Mutating a minibinder against a VOC family protein

The target was a VOC family protein from Bacillales.

Target sequence: MSNNNALFTGIPGIFVPVRDLNRSAAWYSTVLGLQEFQRGDITVEFKVSDGGPVLVLFQAEQDVPVRFPSNRHIDGNFFIFKTPDAEAAHRRLIDHGVSVTDILLYEGVQKYFFFEDPDGNRLSVED

Starting binder: SFSLRDLGRAMTPEETEELAEDLREVLREYRERAAETGDPAAPARDLGLKGQFRQIAAVIAHWLKVKGYEVSNPTAREAFDLFEELVQ

Backbone model:
């Protein structure tokens, strides 16, 4: 049900800061299997799903930190990927040498874990 | 914050103590949020807190594994409960 008083109707895109645009674009395409949709001078845009937000890699300036900021001991969890099979996703990421946590259970049934992209951005996934 | 690249190595006693102190502080905040809402389960159901709670559980699960307490696919509660028992 839509919010009758909502000012906005959606989120077209989510931005992820990266150090090396071409390296990261190749990683997101090859490792995560995302389809590149469009590319600009300092951005590469990926489709994640039909009708969902576009994931946009944004190349930061040379001397600017790119890692998602943290508060105390928690990195920013800016969005969560959905997967049909967390175990399969986990194995694929391990096979590609990705830094991952173990799989945990939410509410006893939903599997989830975290992994890092080439810049150390902590990404979340659930099934 | 704790790097995921560190999950595959043995931690020094100093690193372990730093993690335990960090986790105690996060657990204290979680408890305070539950008290503010009057529902001890509410922080875990809140989408923003869901993400934070899941990260803490994953770090704790790694710490437990390093300490020799392997728990297959633990829930956050299982990880918290065992951690609290071990870090007095």
């Amino acid at each position: 049900m839509s919010n009758n008083n909502a000012l906005f109707t959606g989120i077209p895109g989510i931005f992820v800061p990266v150090r090396d645009l071409n390296r990261s674009a190749a990683w997101y395409s090859t490792v995560l299997g995302l389809q590149e949709f469009q590319r600009g001078d300092i951005t590469v845009e990926f489709k994640v799903s039909d009708g969902g937000p576009v994931l946009v890699l944004f190349q930061a300036e040379q001397d600017v930190p790119v890692r998602f900021p943290s508060n105390r001991h928690i990195d920013g969890n800016f969005f969560i990927f959905k997967t049909p099979d967390a175990e399969a996703a986990h194995r694929r990421l391990i096979d590609h040498g990705v830094s991952v946590t173990d799989i945990l259970l939410y509410e006893g049934v939903q599997k989830y874990f975290f992994f890092e992209d080439p810049d150390g951005n902590r990404l979340s996934v659930e099934d | 914050s704790f790097s995921l690249r560190d999950l595959g190595r043995a931690m020094t006693p100093e690193e372990t103590e730093e993690l335990a102190e960090d986790l105690r502080e996060v657990l204290r905040e979680y408890r305070e949020r539950a008290a503010e809402t009057g529902d001890p389960a509410a922080p875990a159901r809140d989408l923003g807190l869901k993400g934070q709670f899941r990260q803490i559980a994953a770090v704790i699960a790694h710490w437990l594994k390093v300490k020799g307490y392997e728990v297959s696919n633990p829930t956050a509660r299982e990880a918290f409960d065992l951690f609290e028992e071990l870090v007095q």

All structures and binding effects here are model predictions, not experimental findings.

Round 1 combined Q52M and N73G. Binder Gln52 had rested against target Ile74, and binder Asn73 against target Leu105. Computed against the starting sequence, the pair was negative for binding. No reliable complex emerged, and neither mutation could be blamed alone.

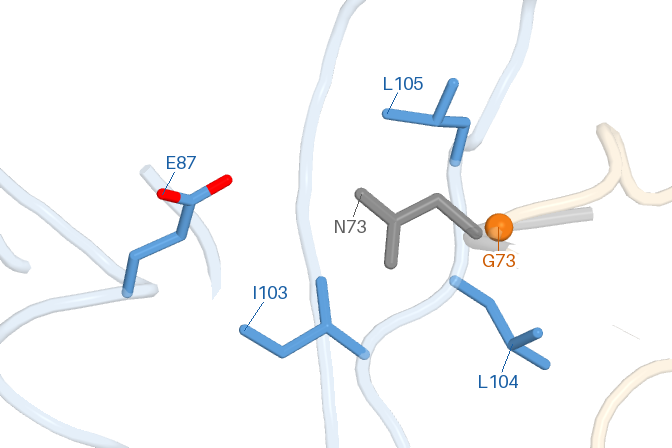
N73G near target Glu87, Ile103, Leu104 and Leu105, with the old side chain gray, the new one orange and target residues blue. Here and below, any dashes link polar atoms that lie close in one sampled model; only those that persist from model to model count as bonds in the text.

Round 2 introduced E29I, A58N, K65M and N73L. Binder Glu29 had no lasting contact, Ala58 touched target Thr101 and Phe114, Lys65 formed a salt bridge to target Asp102, and Asn73 met target Leu105. In this variant, the predicted interaction was weakened. Its placement was uncertain, though methionine could not have kept the salt bridge.

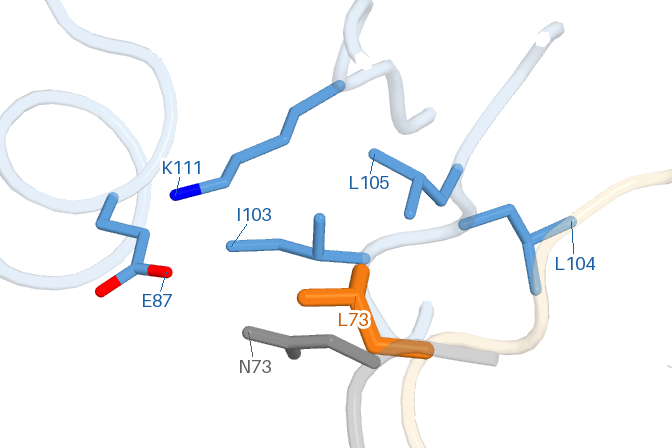
N73L near target Ile103, Leu104 and Leu105.

Round 3 paired A41E with P74M. Binder Ala41 had no regular partner, while Pro74 lay against target Leu104 and shared a backbone hydrogen bond with Leu105. In a word, the prediction was better, and this became the parent sequence. Met74 kept the backbone bond. Glu41 hydrogen-bonded to the backbone of target Glu107, despite their like charges, and binder Arg45 gained a salt bridge to that glutamate. Binder Lys65 and Val71 also settled against target Asp102, so the benefit may have been partly indirect.

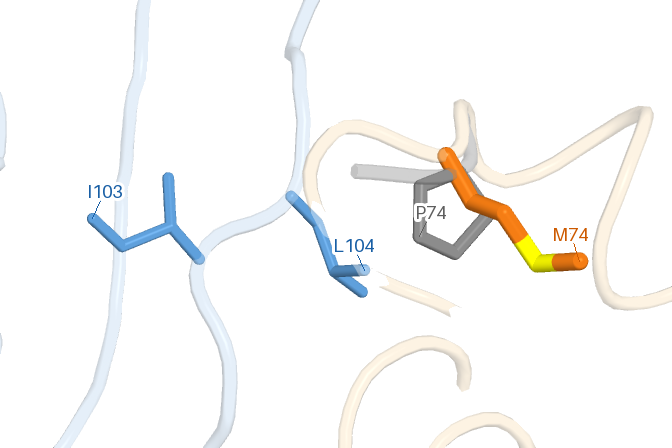
P74M near target Ile103 and Leu104.

Round 4 tried L7E, E25D and K50Q. Binder Leu7 had touched target Thr101, Glu25 had paired with target Arg72, and Lys50 had lain against target Tyr106 while pairing with Glu126. The variant was expected to bind far more weakly than the parent sequence. No dependable pose was found. Neutralizing the lysine, shortening the glutamate and charging a nonpolar contact were all plausible costs.

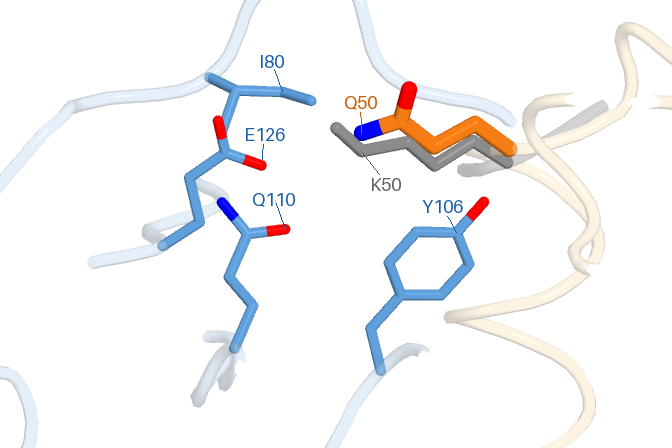
K50Q near target Tyr106, Gln110 and Glu126.

Round 5 brought K50I, K65R and N73V. Binder Lys50 and Lys65 had paired with target Glu126 and Asp102, respectively, and Asn73 had touched target Leu105 and bonded to Ile103, backbone to backbone. With these introduced, predicted affinity fell sharply. The complex was unresolved, but position 50 had again lost its charge.

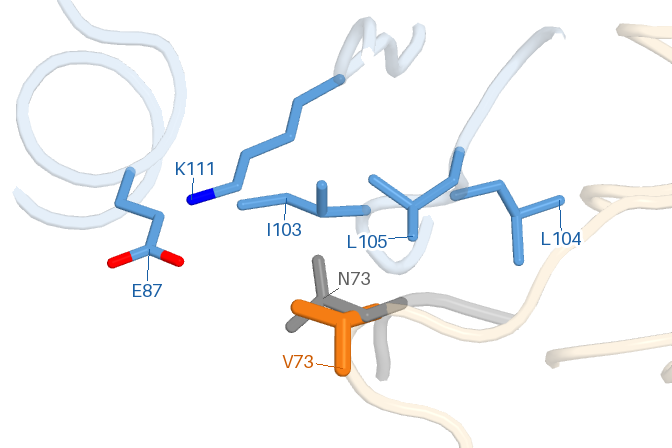
N73V near target Ile103, Leu104 and Leu105.

Round 6 combined G51I, R54M and A58Q in the binder's fourth helix. Gly51 had only grazed the target. Arg54 had lain across target Tyr106, Tyr112 and Phe114, with polar links to Gln110 and Glu126, and Ala58 had touched Thr101 and Phe114. The computed outcome was positive for binding, giving a new parent sequence. Ile51 reached target Asn77 and Ile80. Met54 kept the aromatic contacts and made a backbone hydrogen bond to Tyr112. Gln58 hydrogen-bonded to Thr101 and the Asp102 backbone while reaching Leu104 and Tyr112. Fuller packing probably outweighed the lost arginine links and the loss of the Glu41 and Arg45 bonds to target Glu107, although no mutation was isolated.

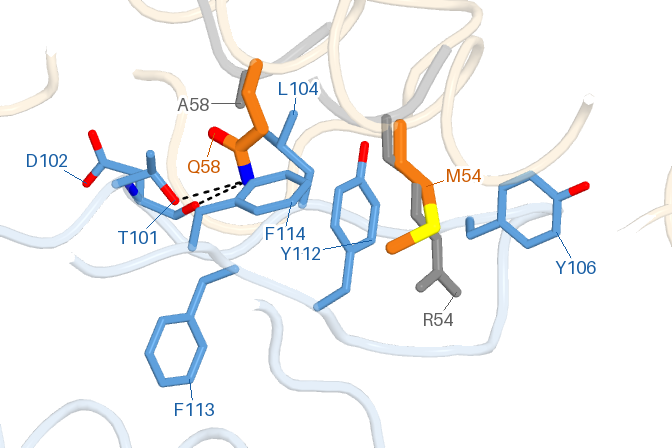
R54M and A58Q near target Thr101, Asp102, Tyr106, Tyr112 and Phe114.

Round 7 tested R5K, F53Y and K65E. Binder Arg5 had bonded to target Glu116 and the Pro118 backbone, Phe53 had touched target Tyr106, and Lys65 had paired with target Asp102. The modelled interaction was weakened. Tyr53 added a hydrogen bond to target Glu107, but Lys5 merely leaned on Glu116, and Glu65 put a negative charge beside Asp102, a likely source of repulsion.

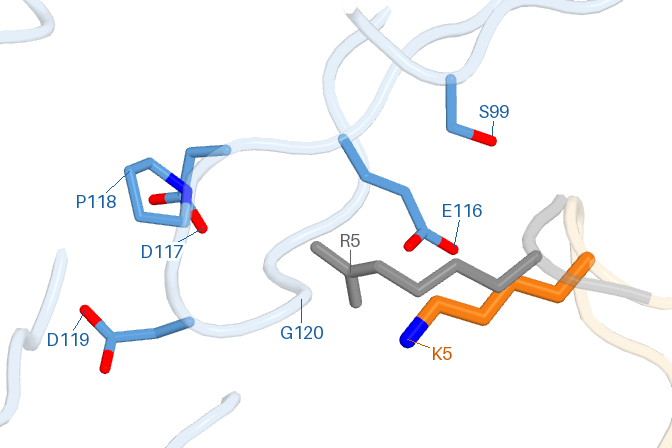
R5K near target Glu116 and Pro118.

Round 8 introduced V26F, Q52L and N73D. Binder Val26 had brushed target Ile74, Gln52 had rested on it, and Asn73 had hydrogen-bonded to target Glu87 and the Ile103 backbone. The prediction was, in short, far worse, with no trustworthy pose. Aspartate might have repelled Glu87, or the new nonpolar side chains might have fitted poorly around Ile74.

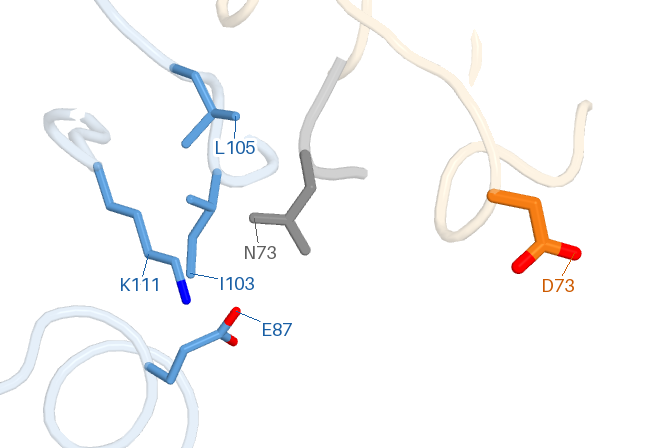
N73D, overlaid on the parent pose, near target Glu87 and Ile103.

Round 9 combined F2Y, L4I and Q55L. Binder Phe2 had made a backbone hydrogen bond to target Arg122, and Leu4 had nestled against target Thr101, Phe114, Phe115 and Glu116. Binder Gln55 had hydrogen-bonded to Arg122 and the Asp75 backbone. Much weaker binding was expected of this variant. Its position could not be established, but leucine lacks the amide for such bonds, and isoleucine's branching may have disturbed the fit.

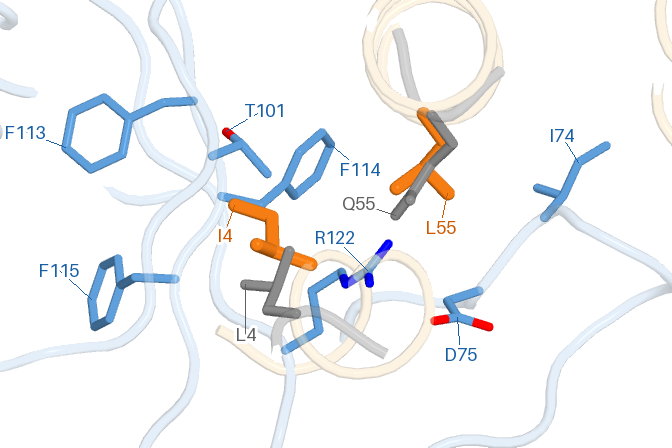
L4I and Q55L, overlaid on the parent pose, near target Asp75, Thr101, Phe114 and Arg122.

Round 10 tried F2S, R5S, M54F and I56L. Binder Phe2 and Arg5 had bonded to target Arg122 and Glu116, respectively, Met54 had lain across the target's aromatic patch, and Ile56 had touched target Ile74. With these in place, computed affinity dropped steeply. No clear pose remained. A rigid ring might not have fitted where flexible arginine and methionine had.

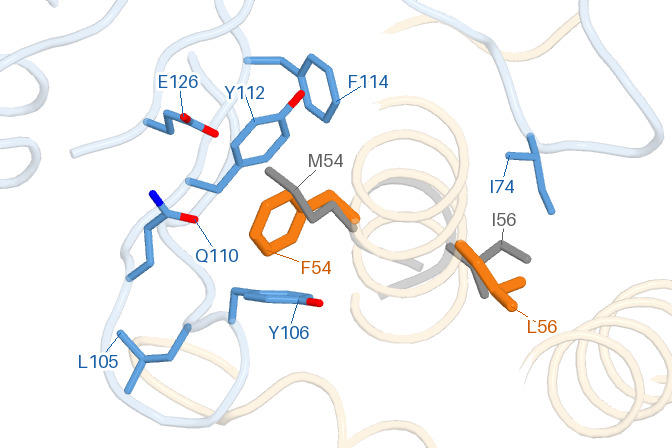
M54F and I56L near target Ile74, Tyr106, Tyr112 and Phe114.

Round 11 brought R5E, E18Y and I51E. Binder Arg5 had paired with target Glu116, Glu18 had touched target His73, and Ile51 had met target Asn77 and Ile80. The computed outcome was essentially flat for binding, and the parent sequence stayed. Glu5 and Tyr18 scarcely reached the target, while Glu51 hydrogen-bonded to Asn77 but sat near the like-charged Glu126. The Arg5 salt bridge thus appeared dispensable.

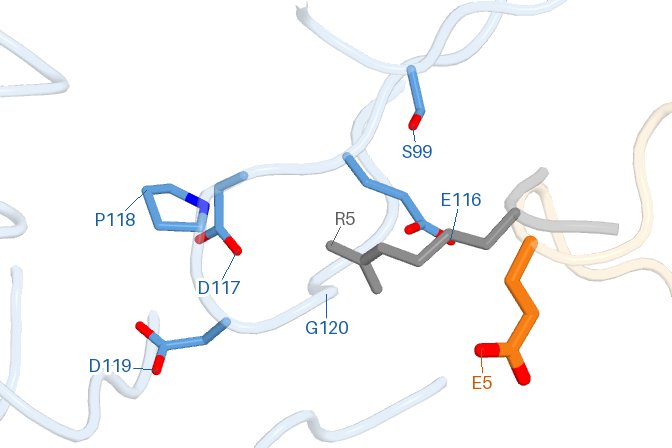
R5E near target Glu116 and Pro118.

Round 12 combined F53A, V59R and N73G. Binder Phe53 had touched target Tyr106, Val59 had no lasting partner, and Asn73 had bonded to target Glu87 and Ile103. The predicted interaction was strengthened, and the variant became the parent sequence. Ala53 only skimmed Tyr106 and Tyr112, Arg59 found no steady contact, and Gly73 kept the backbone bond to Ile103. These contacts did not explain the gain. Since glycine was tolerated here, Q52M became the likelier liability in round 1.

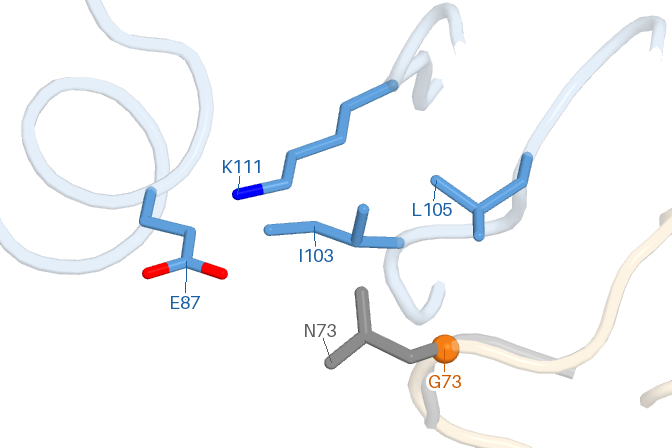
N73G near target Glu87, Ile103 and Leu105.

Round 13 tested D22S, E29W, A44R and G73Y. Binder Asp22 had brushed target Arg72, Glu29 had no regular contact, Ala44 had touched target Glu107, and Gly73 had bonded to the Ile103 backbone. The verdict of the prediction was far worse. No credible complex formed, perhaps because the bulkier residues crowded the interface.

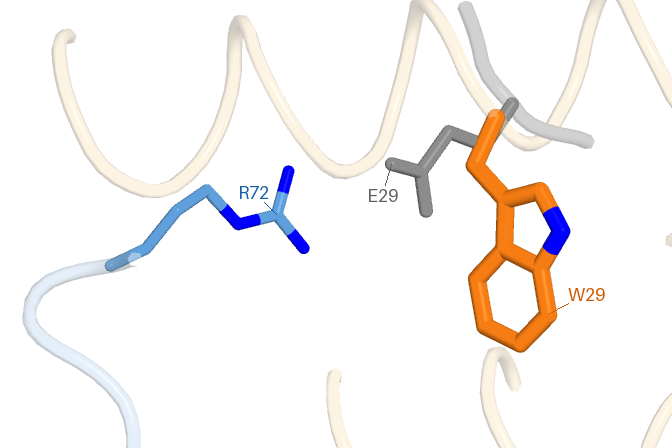
E29W, overlaid on the parent pose, near target Arg72.

Round 14 introduced E29S, K50Q and R77S. Of the original binder residues, only Lys50 had engaged the target steadily, through Tyr106, Gln110 and Glu126. The variant was predicted to bind far more weakly than the parent sequence. Gln50 still touched Tyr106 but lost the hydrogen bond to Gln110 and the salt bridge to Glu126, while both serines stayed off the interface. With rounds 4 and 5, this suggested that the lysine's charge mattered.

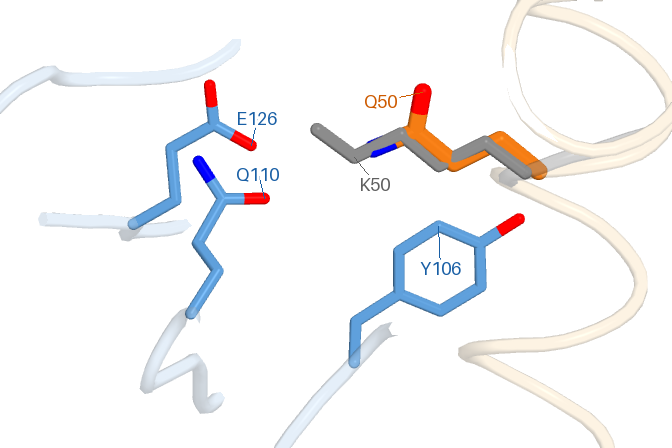
K50Q near target Tyr106, Gln110 and Glu126.

Round 15 paired F2H with L4F. Binder Phe2 had only grazed target Arg122, whereas Leu4 had packed against Ser99 through Thr101 and Phe114 through Glu116, with a backbone hydrogen bond to Glu116. With the pair introduced, modelled affinity fell. His2 remained marginal. Phe4 reached Arg122 but lost Phe114 and the backbone bond, suggesting that the ring sat less well than leucine.

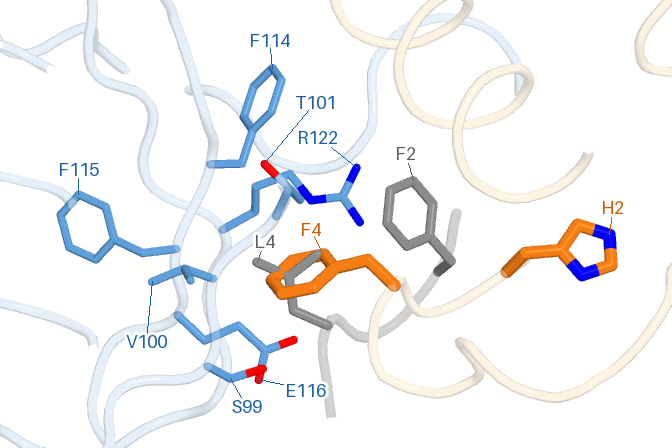
L4F and F2H near target Thr101, Phe114, Glu116 and Arg122.

Round 16 combined E36A, L47M, H62A and F80M, all at binder positions without steady target contact. The computed outcome was positive for binding, and the mutations were kept. Met47 just reached target Ile80, the others stayed clear, and binder Ser1 lost a hydrogen bond to target Asp75. The contacts offered no evident explanation.

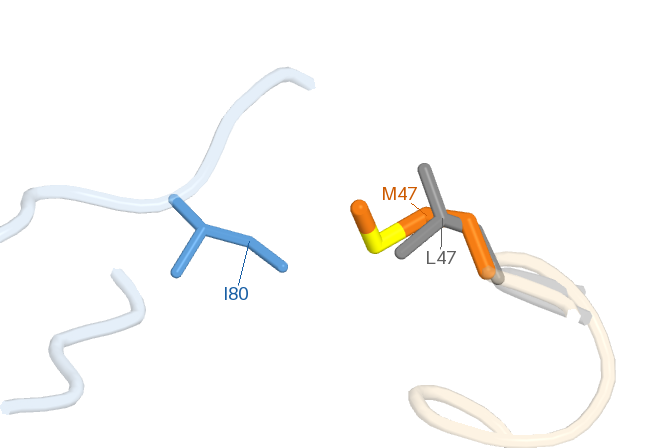
L47M near target Ile80.

This variant, carrying the mutations of rounds 3, 6, 12 and 16, was the best overall. It had a confidently modelled interface and was predicted to bind far better than the starting design.

Final binder: SFSLRDLGRAMTPEETEELAEDLREVLREYRERAAATGDPEAPARDMGLKIQAMQIAQRIAAWLKVKGYEVSGMTAREAMDLFEELVQ

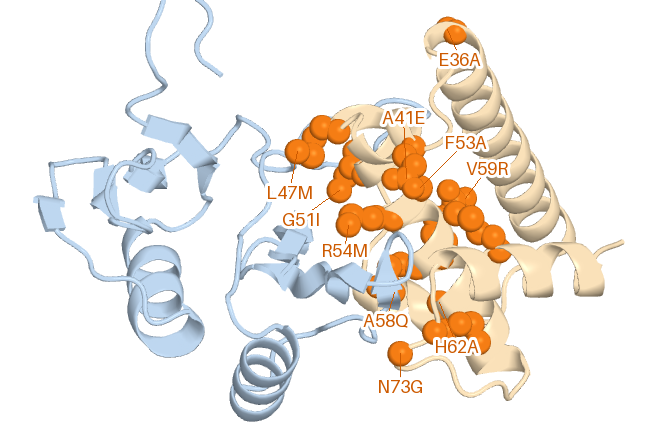
The final complex, with the target pale blue, the binder pale orange and side chains that differ from the start as orange spheres.

Overall, the predictions favored a fourth helix that combined packing with well-placed polar groups. Binder Lys50 reached target Gln110 and Glu126, flexible Met54 covered Tyr106 and Tyr112, and Gln55 and Gln58 packed on Phe114 while hydrogen-bonding to Asp75 and to Thr101 and Asp102, respectively. Binder Gln52 lay on target Ile74, and Lys65 paired with Asp102. On the flanks, the favored design had leucine at binder position 4, against target Phe114 through Glu116, and backbone bonds from Gly73, Met74 and Ala76 to target Ile103 and Leu105. Binder positions 5 and 51 seemed more forgiving. The predictions disfavored variants that removed the positive charge at 50 or 65, put nonpolar residues at 52 or 55, replaced Leu4, or placed an aromatic ring at 54 or anything but asparagine or glycine at 73, although each of these was tested only alongside other mutations.